# Changes to a nanobody against the bacterial chaperone Skp

The starting nanobody covered a helical surface of the bacterial molecular chaperone Skp, where exposed leucines and aromatic rings lay among glutamines and charged side chains.

Target sequence: MRSALLVAFGVFVLAQSAQAEELKVGYVDMARALNEVEEGKAARAKLESDFKNKQKELDGMQNQLKAKQAEFEKRKAMMKEDVRDAKLEEMQRDFLELQQTYARLQQELLGEREKLTMSIAGRITKIVDKIGDRDAYHIILNIGDTVLYYKRHQDITDDVVKMYNSQHGKK

Starting nanobody: QVQLQESGGGLVQAGGSLRLSCAASGSISSFSLVTWYRQAPGKQREWVATMLWDGSTYYASSVEGRFTLSRDNAKNTVYLQMNSLKPEDTAVYYCNLMQLPGNYWGQGTQVTVSS

In silico complex, binder last:
């Protein structure tokens, strides 16, 4: 008789669990939101400008080195071997400096991109939290490679962008 | 990312010829520097020859007149033609490619010149 009561109690508990509330799931495309917020557009424009300025610096260094080589070609037949070899070594060192400058400028641009991206993504995450609380979402997921299907009404990306721009302005 | 592969080394008698190849796994930039170095056992690595971005070539005095650089852009390959080889040319020969971005080295190819 005690075993039958335990079985009945177990079945009753499982039946109660089957009536749990419906899961409300939202989706946000973080990459699209980053690109569509006005601050994200401004950040991309700044990064493009900085890239163009860095490219001009590198182009200037390349042109100086090409001019040095052209002058060397004009005069090399009149040079003693040790002077010619020293000039060649100097041009090899100048090329190394150009490579080092390229690497530094690339790291500066990537660091700037990361800082701007992290700042905006942090603000987007806070806005996602606000929408999640306001609209009673249980979970909001980023749309990435692992999300193969979602219904369009579950996509809050446009709401996130709208709220972002209203709170942080156009910068 | 470019990888370099040297080939064409081996054993040759004095007065003979070898052609070394330095094949790049990607495009060689039109603004690049290709240099051959060599290192004999127990010696410091020495400069052999350089090709600048306009195709101009320069040689160490020890090899000038005997060695010739050339390039095949369609094959992304630089060649070192070595003629009138001497026992003192015995070394591991290394190819270096400097371009933007990157400074790449091959693993080397052994050249042995017997008398």
């Amino acid at each position: 008789m005690r075993s039958a009561l335990l079985v009945a109690f177990g079945v009753f508990v499982l039946a109660q669990s089957a009536q749990a509330e419906e899961l409300k799931v939202g989706y946000v495309d973080m990459a699209r939101a980053l690109n569509e917020v006005e601050e994200g557009k401004a950040a991309r424009a700044k990064l493009e400008s900085d890239f163009k300025n860095k490219q001009k610096e590198l182009d200037g260094m390349q042109n100086q080195l090409k001019a040095k080589q052209a002058e060397f070609e004009k005069r090399k037949a009149m040079m003693k071997e040790d002077v010619r070899d020293a000039k060649l070594e100097e041009m090899q060192r100048d090329f190394l400096e150009l490579q080092q400058t390229y690497a530094r400028l690339q790291q500066e641009l990537l660091g700037e991109r990361e800082k701007l991206t992290m700042s905006i993504a942090g603000r987007i995450t806070k806005i996602v939290d606000k929408i999640g609380d306001r609209d009673a979402y249980h979970i909001i997921l980023n749309i990435g490679d692992t999300v193969l299907y979602y219904k369009r009404h579950q996509d809050i990306t446009d709401d996130v962008v709208k709220m972002y721009n209203s709170q942080h302005g156009k910068k | 990312q470019v990888q370099l592969q040297e080939s064409g080394g081996g054993l040759v008698q004095a007065g003979g010829s070898l052609r070394l190849s330095c094949a790049a796994s990607g495009s060689i930039s039109s603004f690049s520097l290709v240099t051959w170095y060599r290192q004999a056992p127990g010696k410091q690595r020495e400069w052999v020859a350089t090709m600048l971005w306009d195709g101009s070539t320069y040689y160490a005095s020890s090899v000038e007149g005997r060695f010739t650089l050339s390039r095949d852009n369609a094959k992304n390959t630089v060649y070192l033609q070595m003629n009138s080889l001497k026992p003192e040319d015995t070394a591991v020969y290394y190819c270096n490619l400097m371009q933007l971005p990157g400074n790449y080295w091959g693993q080397g190819t052994q050249v042995t010149v017997s008398s």

The binder's CDR1 sat over target Phe95, its CDR2 reached target Gln69, Glu73 and Leu88, and its CDR3 lay against target Gln99 and Tyr102. Numbering runs sequentially along each chain and follows no antibody scheme.

All structures and effects on binding here were computed predictions, not measurements. At each step a script made changes to the working design, meaning the best design up to that point.

## Step 1: Y59W and N103A

Y59W with N103A versus the starting design: the advantage in predicted binding went to the starting design. Binder Tyr59 had made a backbone hydrogen bond to target Arg84, while binder Asn103 had only grazed target Gln99. The variant, with a larger ring at one site and a shorter side chain at the other, could not be placed reliably, so neither change could be singled out.

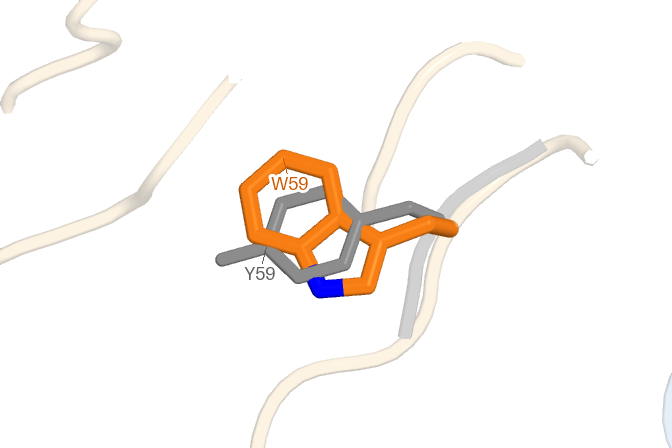
Y59W on the earlier pose, with the old side chain gray and the new one orange; target residues, blue in other close-ups, were too distant to draw. Here and below, any dashes link polar atoms that lie close in one sampled model; the description keeps to bonds found in a majority of the models.

## Step 2: N103T

N103T probably left the binder holding the target more tightly, according to the prediction. In CDR3, Thr103 formed a hydrogen bond to target Gln99, which asparagine had scarcely reached. Its hydroxyl may have been better placed to meet the glutamine amide. Elsewhere, binder Phe31 gained contact with target Leu65, binder Thr50 lost its hydrogen bond to target Gln92, and binder Met98 came away from target Gln99. N103T was carried forward.

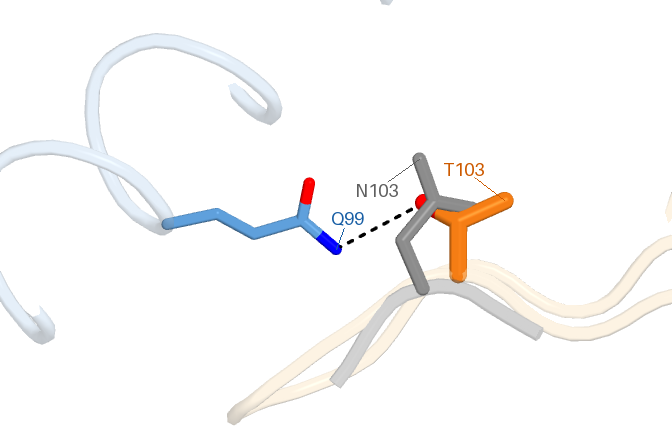
N103T with target Gln99.

## Step 3: Y58R and Y59Q

For Y58R with Y59Q, the predicted call was greatly reduced binding. In CDR2, Tyr58 had rested against target Phe72, Lys76, Arg84 and Leu88 and hydrogen-bonded to Glu73, while binder Tyr59 held target Arg84 through a backbone bond. No dependable pose emerged. Arginine may have been a poor substitute for a ring between positively charged neighbors, though its effect was not isolated.

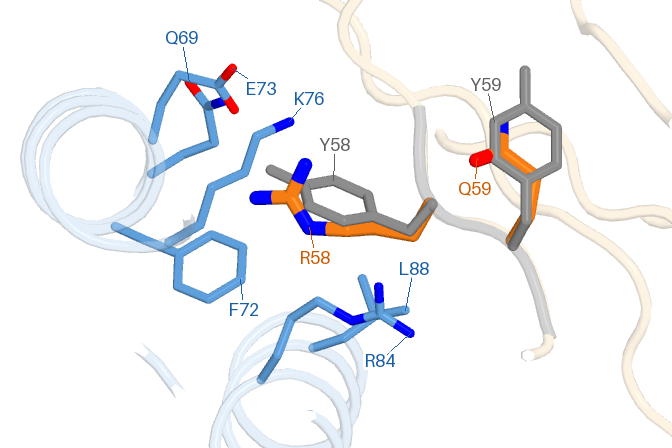
Y58R and Y59Q on the earlier pose, with target Phe72, Glu73, Lys76, Arg84 and Leu88.

## Step 4: M98F

The model indicated that M98F weakened the interface severely. Binder Met98, in CDR3, had lain against target Phe95, and the variant had no convincing placement. Both side chains are hydrophobic, so shape was the likelier problem: a rigid ring may not have fitted where methionine could bend.

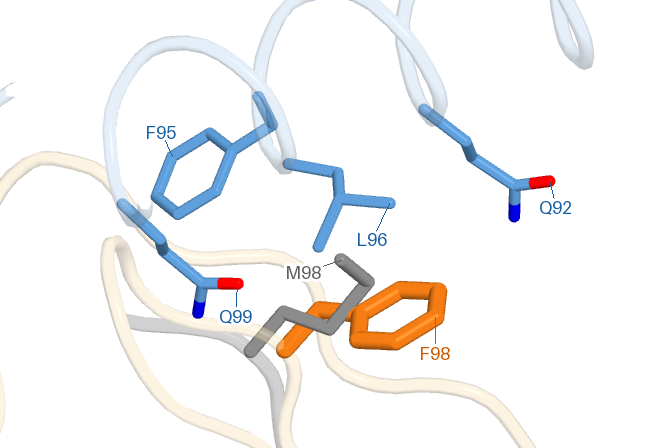
M98F on the earlier pose, with target Gln92, Phe95, Leu96 and Gln99.

## Step 5: L100P and T103S

The modeling suggested that L100P with T103S loosened binding greatly relative to the working design. Binder Leu100 had touched target Leu98, Gln99 and Tyr102, and binder Thr103 had bonded to that same glutamine. The new pose was uncertain. Serine retained a hydroxyl, whereas proline shortened the hydrophobic reach and restricted the backbone, making it the more plausible, but unproven, cause.

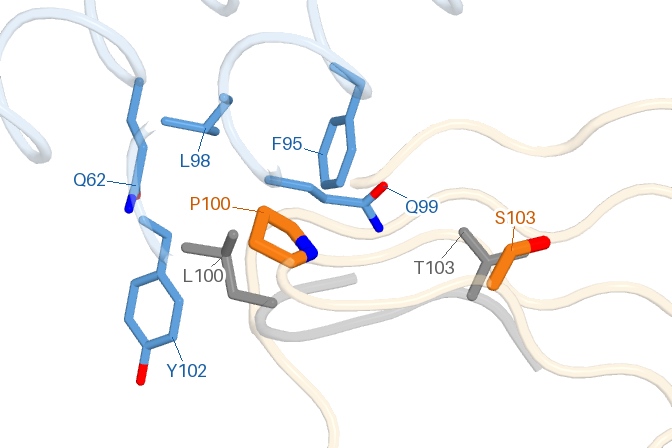
L100P and T103S on the earlier pose, with target Leu98, Gln99 and Tyr102.

## Step 6: S56P and T57A

S56P with T57A versus the working design: predicted binding favored the working design by a wide margin. In CDR2, Ser56 had only brushed target Gln69 and Glu73, and binder Thr57 had no consistent partner. Those sparse contacts did not explain the loss, and the variant gave no reliable pose. Proline may have distorted the loop.

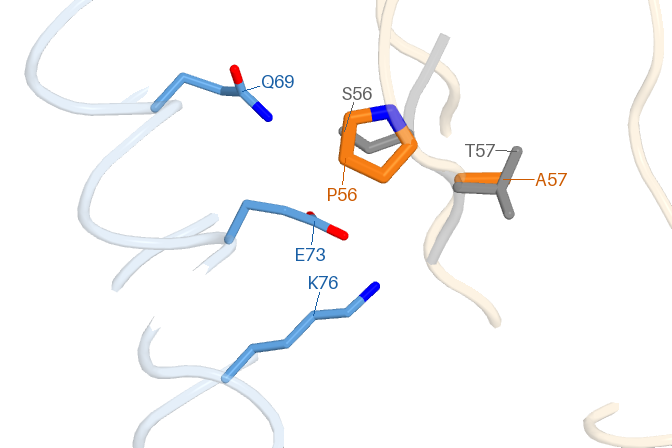
S56P and T57A on the earlier pose, with target Gln69, Glu73 and Lys76.

## Step 7: L33I

L33I was expected to leave the binder attached less tightly. In CDR1, Leu33 had sat against target Gln92 and Phe95. The variant adopted a different pose, in which Ile33 met target Tyr102 instead. Moving the side chain's branch closer to the backbone may have disturbed the fit in this version of the binder, and the working design kept leucine.

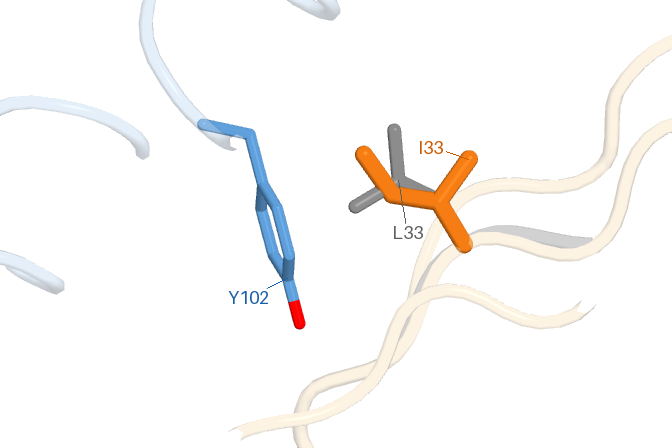
L33I with target Tyr102, the old binder laid onto the new pose.

## Step 8: T50K and G102D

The prediction for T50K with G102D was sharply reduced binding. Binder Thr50 had lain just within reach of target Gln92, and binder Gly102 had made a backbone hydrogen bond to target Gln99. The variant could not be positioned with confidence. Either burying a long, charged lysine or sacrificing glycine's flexibility in CDR3 could have been costly.

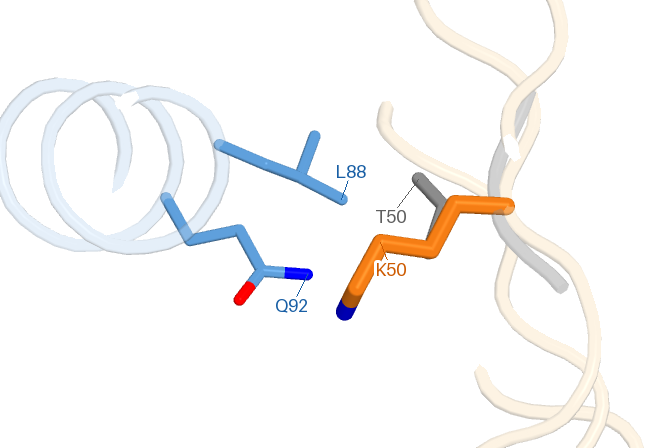
T50K on the earlier pose, with target Leu88 and Gln92.

## Step 9: F31L

According to the model, F31L weakened the interface. The ring of binder Phe31, in CDR1, had spanned target Gln62, Leu65, Lys66, Phe95 and Leu98. No trustworthy pose was found for the variant. Leucine preserved the hydrophobic character but probably lacked the broad, flat surface to cover this patch.

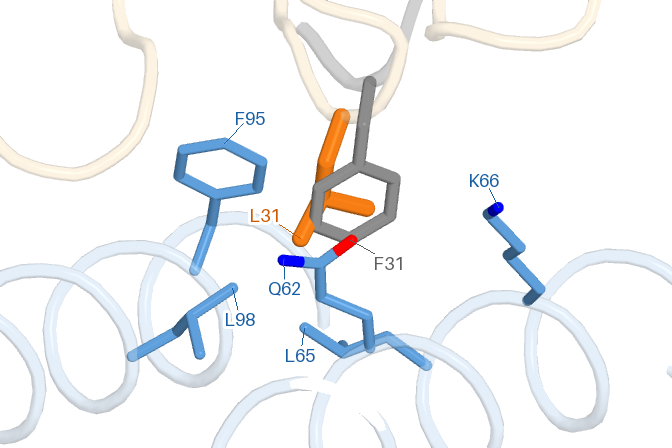
F31L on the earlier pose, with target Gln62, Leu65, Lys66, Phe95 and Leu98.

## Step 10: S56Y

The modeling suggested that S56Y made binding much looser than in the working design. Binder Ser56 had made only glancing contact with target Gln69 and Glu73, so there was little to lose directly. Although the variant's pose was unresolved, a reasonable inference was that tyrosine crowded this part of CDR2.

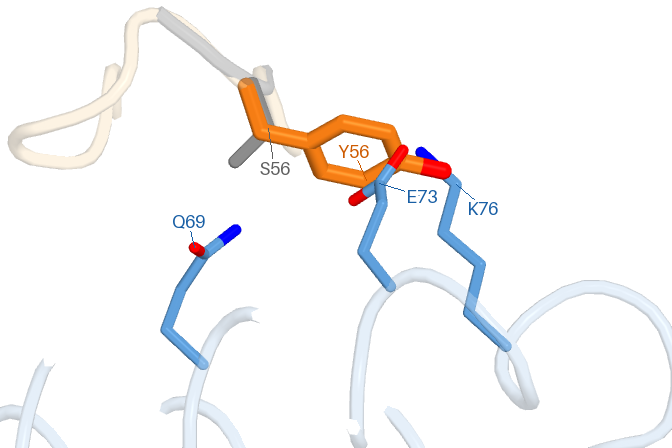
S56Y on the earlier pose, with target Gln69, Glu73 and Lys76.

## Step 11: F31L and W53S

F31L with W53S versus the working design: a large predicted advantage to the working design. Binder Trp53 had covered target Leu65, Lys66, Gln69 and Phe95, sharing much of that patch with binder Phe31. Without the two rings, no clear pose remained. The loss exceeded that from F31L alone, suggesting that a small, polar serine could not replace tryptophan's packing surface.

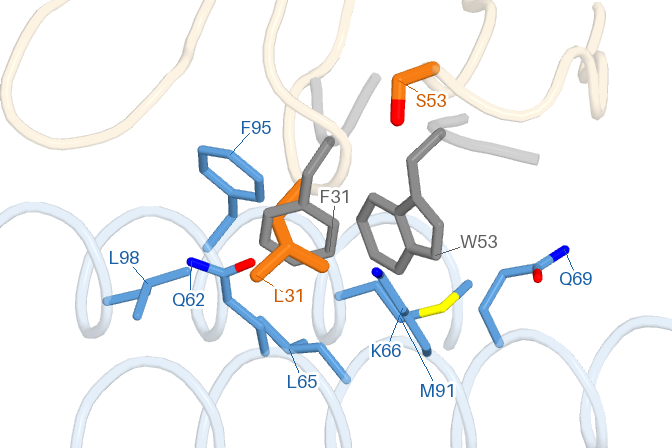
F31L and W53S on the earlier pose, with target Leu65, Lys66, Gln69, Phe95 and Leu98.

## Step 12: Y58I and Y59I

Y58I with Y59I was predicted to leave the binder holding on far less tightly. Isoleucine could offer neither the ring that binder Tyr58 had set against target Phe72 and Leu88 nor its hydrogen bond to target Glu73. Binder Tyr59 had reached target Arg84 only through a backbone bond, so position 58 seemed the likelier source of trouble, but no reliable pose was available to support this.

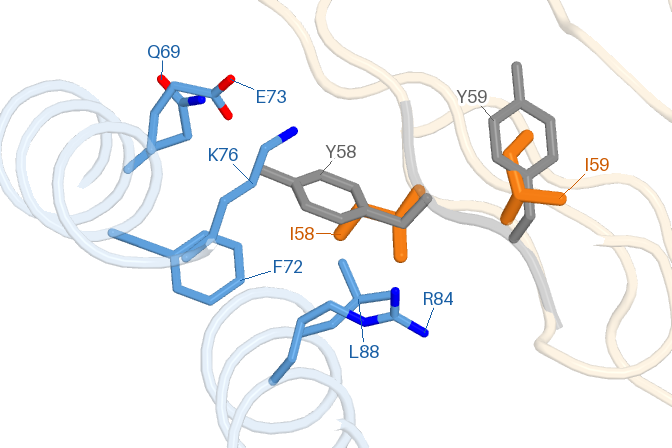
Y58I and Y59I on the earlier pose, with target Phe72, Glu73, Arg84 and Leu88.

## Step 13: S56Y and T103H

For S56Y with T103H, the predicted call was much weaker binding. The changes replaced binder Ser56, at the fringe of target Gln69 and Glu73, and binder Thr103, which had bonded to target Gln99. The variant had no credible placement. Since S56Y had caused a large loss by itself, little could be learned about histidine.

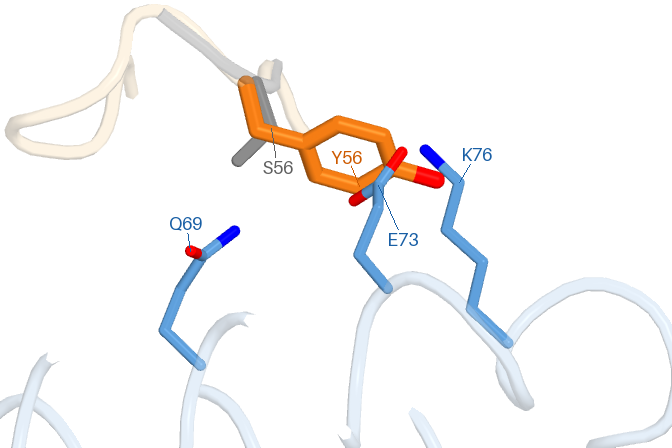
S56Y on the earlier pose, beside target Gln69, Glu73 and Lys76.

## Step 14: F31V and M98L

The model indicated that F31V with M98L weakened the interface greatly. Binder Phe31 and Met98 had both leaned on target Phe95, and their shorter replacements yielded no dependable pose. Valine probably covered too little of the patch, as leucine had at position 31, although M98L may also have contributed.

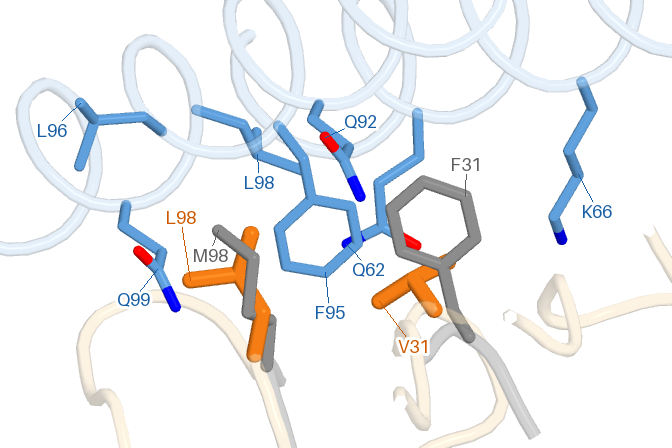
F31V and M98L on the earlier pose, with target Gln62, Lys66, Phe95, Leu96 and Leu98.

## Step 15: L33Y and D54E

Modeling suggested that L33Y with D54E loosened binding drastically against the working design. Binder Leu33 had fitted against target Gln92 and Phe95, and binder Asp54 had hydrogen-bonded to target Gln69. The variant's placement was uncertain. Tyrosine may have overfilled its site, or the longer glutamate may have carried the carboxylate past its partner.

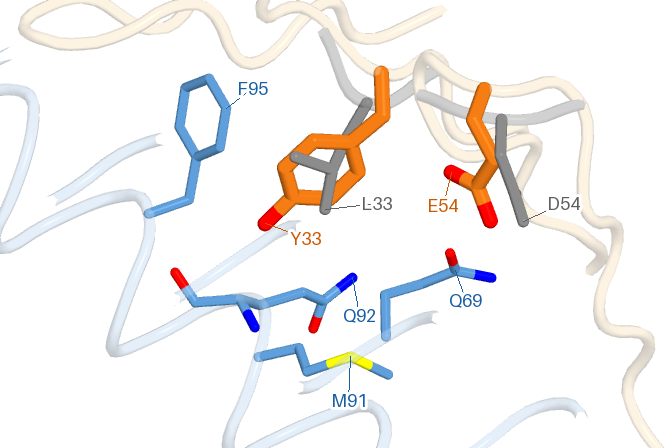
L33Y and D54E on the earlier pose, with target Gln69, Met91, Gln92 and Phe95.

## Step 16: S32A and L100M

S32A with L100M versus the working design: the working design had the better predicted binding. The pose shifted, and binder residue 32 traded a faint contact with target Phe95 for one with Tyr102. Binder Leu100 had met target Leu98, Gln99 and Tyr102, whereas Met100 met target Phe51, Tyr102, Leu105 and Gln106. These new partners apparently did not compensate for leaving the original arrangement, and either change could have prompted the move.

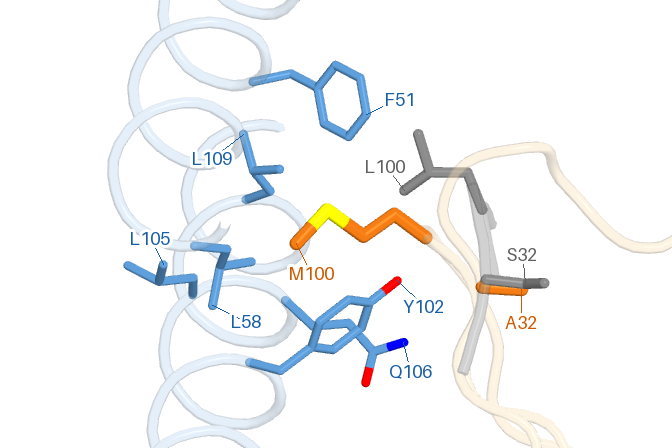
L100M and S32A with target Phe51, Tyr102, Leu105 and Gln106, the old binder laid onto the new pose.

## Step 17: Y58H and Y59V

Y58H with Y59V was expected to leave the binder gripping the target more tightly. Binder His58 kept the contacts with target Phe72, Lys76 and Leu88 and the hydrogen bond to Glu73. Both changed positions let go of target Arg84, leaving Val59 without a steady partner, while binder framework residue Ser61 gained packing against target Glu81.

Unlike arginine or isoleucine, histidine preserved a ring capable of hydrogen bonding, which may explain why it was tolerated. The contacts did not clearly explain the gain or assign it to one change. Both were carried forward.

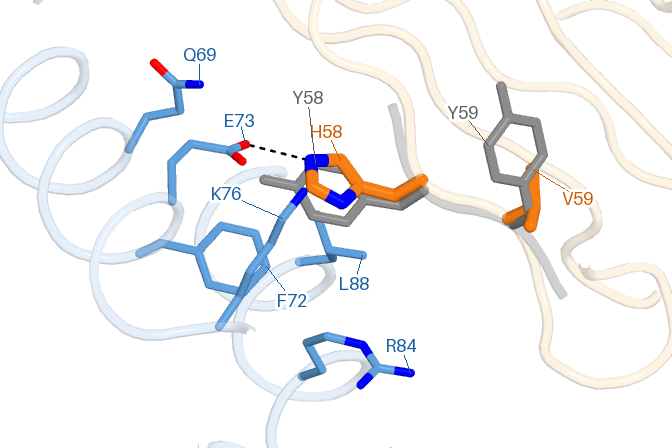
Y58H and Y59V with target Phe72, Glu73, Lys76, Arg84 and Leu88.

## Step 18: L33I and L52F

The predicted call on L33I with L52F was enhanced binding. Binder Ile33 retained leucine's contacts with target Gln92 and Phe95. In CDR2, Leu52 had touched target Gln69, while Phe52 also reached target Leu88 and Met91. Nearby, binder Ser56 exchanged a hydrogen bond to target Glu73 for a packing contact.

The larger ring plausibly helped by covering more hydrophobic surface. L33I alone had been unfavorable, but in an earlier working design, and L52F was never tried alone, so the credit belonged to the pair. Both were kept.

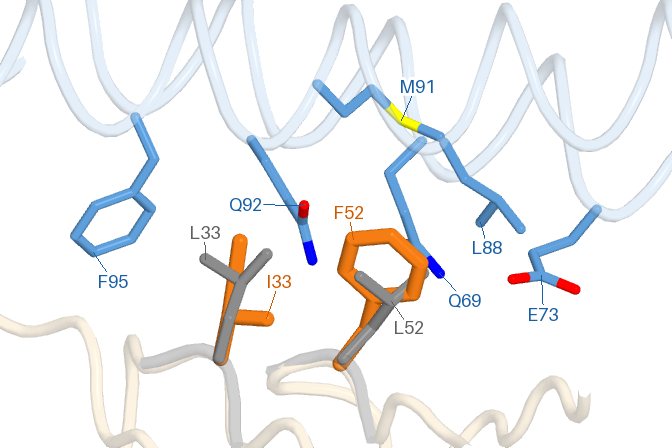
L52F and L33I with target Gln69, Glu73, Leu88, Met91, Gln92 and Phe95.

## The final design: L33I, L52F, Y58H, Y59V and N103T

Best design overall: QVQLQESGGGLVQAGGSLRLSCAASGSISSFSIVTWYRQAPGKQREWVATMFWDGSTHVASSVEGRFTLSRDNAKNTVYLQMNSLKPEDTAVYYCNLMQLPGTYWGQGTQVTVSS

Its predicted binding was far better than that of the starting nanobody, and the interface was modeled with moderate confidence.

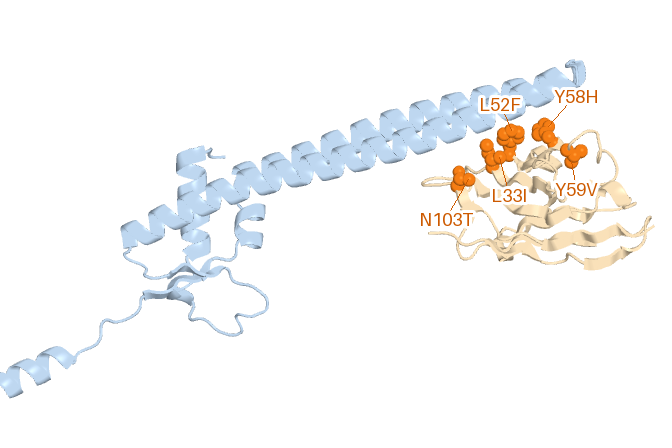
The whole final complex, with the target pale blue, the binder pale orange and side chains that differ from the start as orange spheres.

## What this surface wanted from a binder

The predictions favored aromatic side chains at binder positions 31, 52 and 53, together covering target Leu65, Leu88, Met91, Phe95 and Leu98. Position 58 suited a polar ring that could lie on target Phe72 and bond to Glu73. Aliphatic residues completed the packing: binder Met98 and Ile33 (in the company of Phe52) against target Phe95, and binder Leu100 against target Leu98 and Tyr102.

The target's glutamines supplied polar anchors. In the favored design, target Gln69 bonded to binder Trp53 and Asp54, target Gln92 to binder Thr35, and target Gln99 to the CDR3 backbone and binder Thr103.

Single changes argued against shrinking binder Phe31 or placing a bulky ring at 56 or 98. Less directly, paired changes argued against removing the rings at 53 and 58, putting proline at 56 or 100, and adding charges at 50 and 102. Overall, the predictions favored keeping the broad aromatic cover, a small side chain at 56 and a flexible one at 98.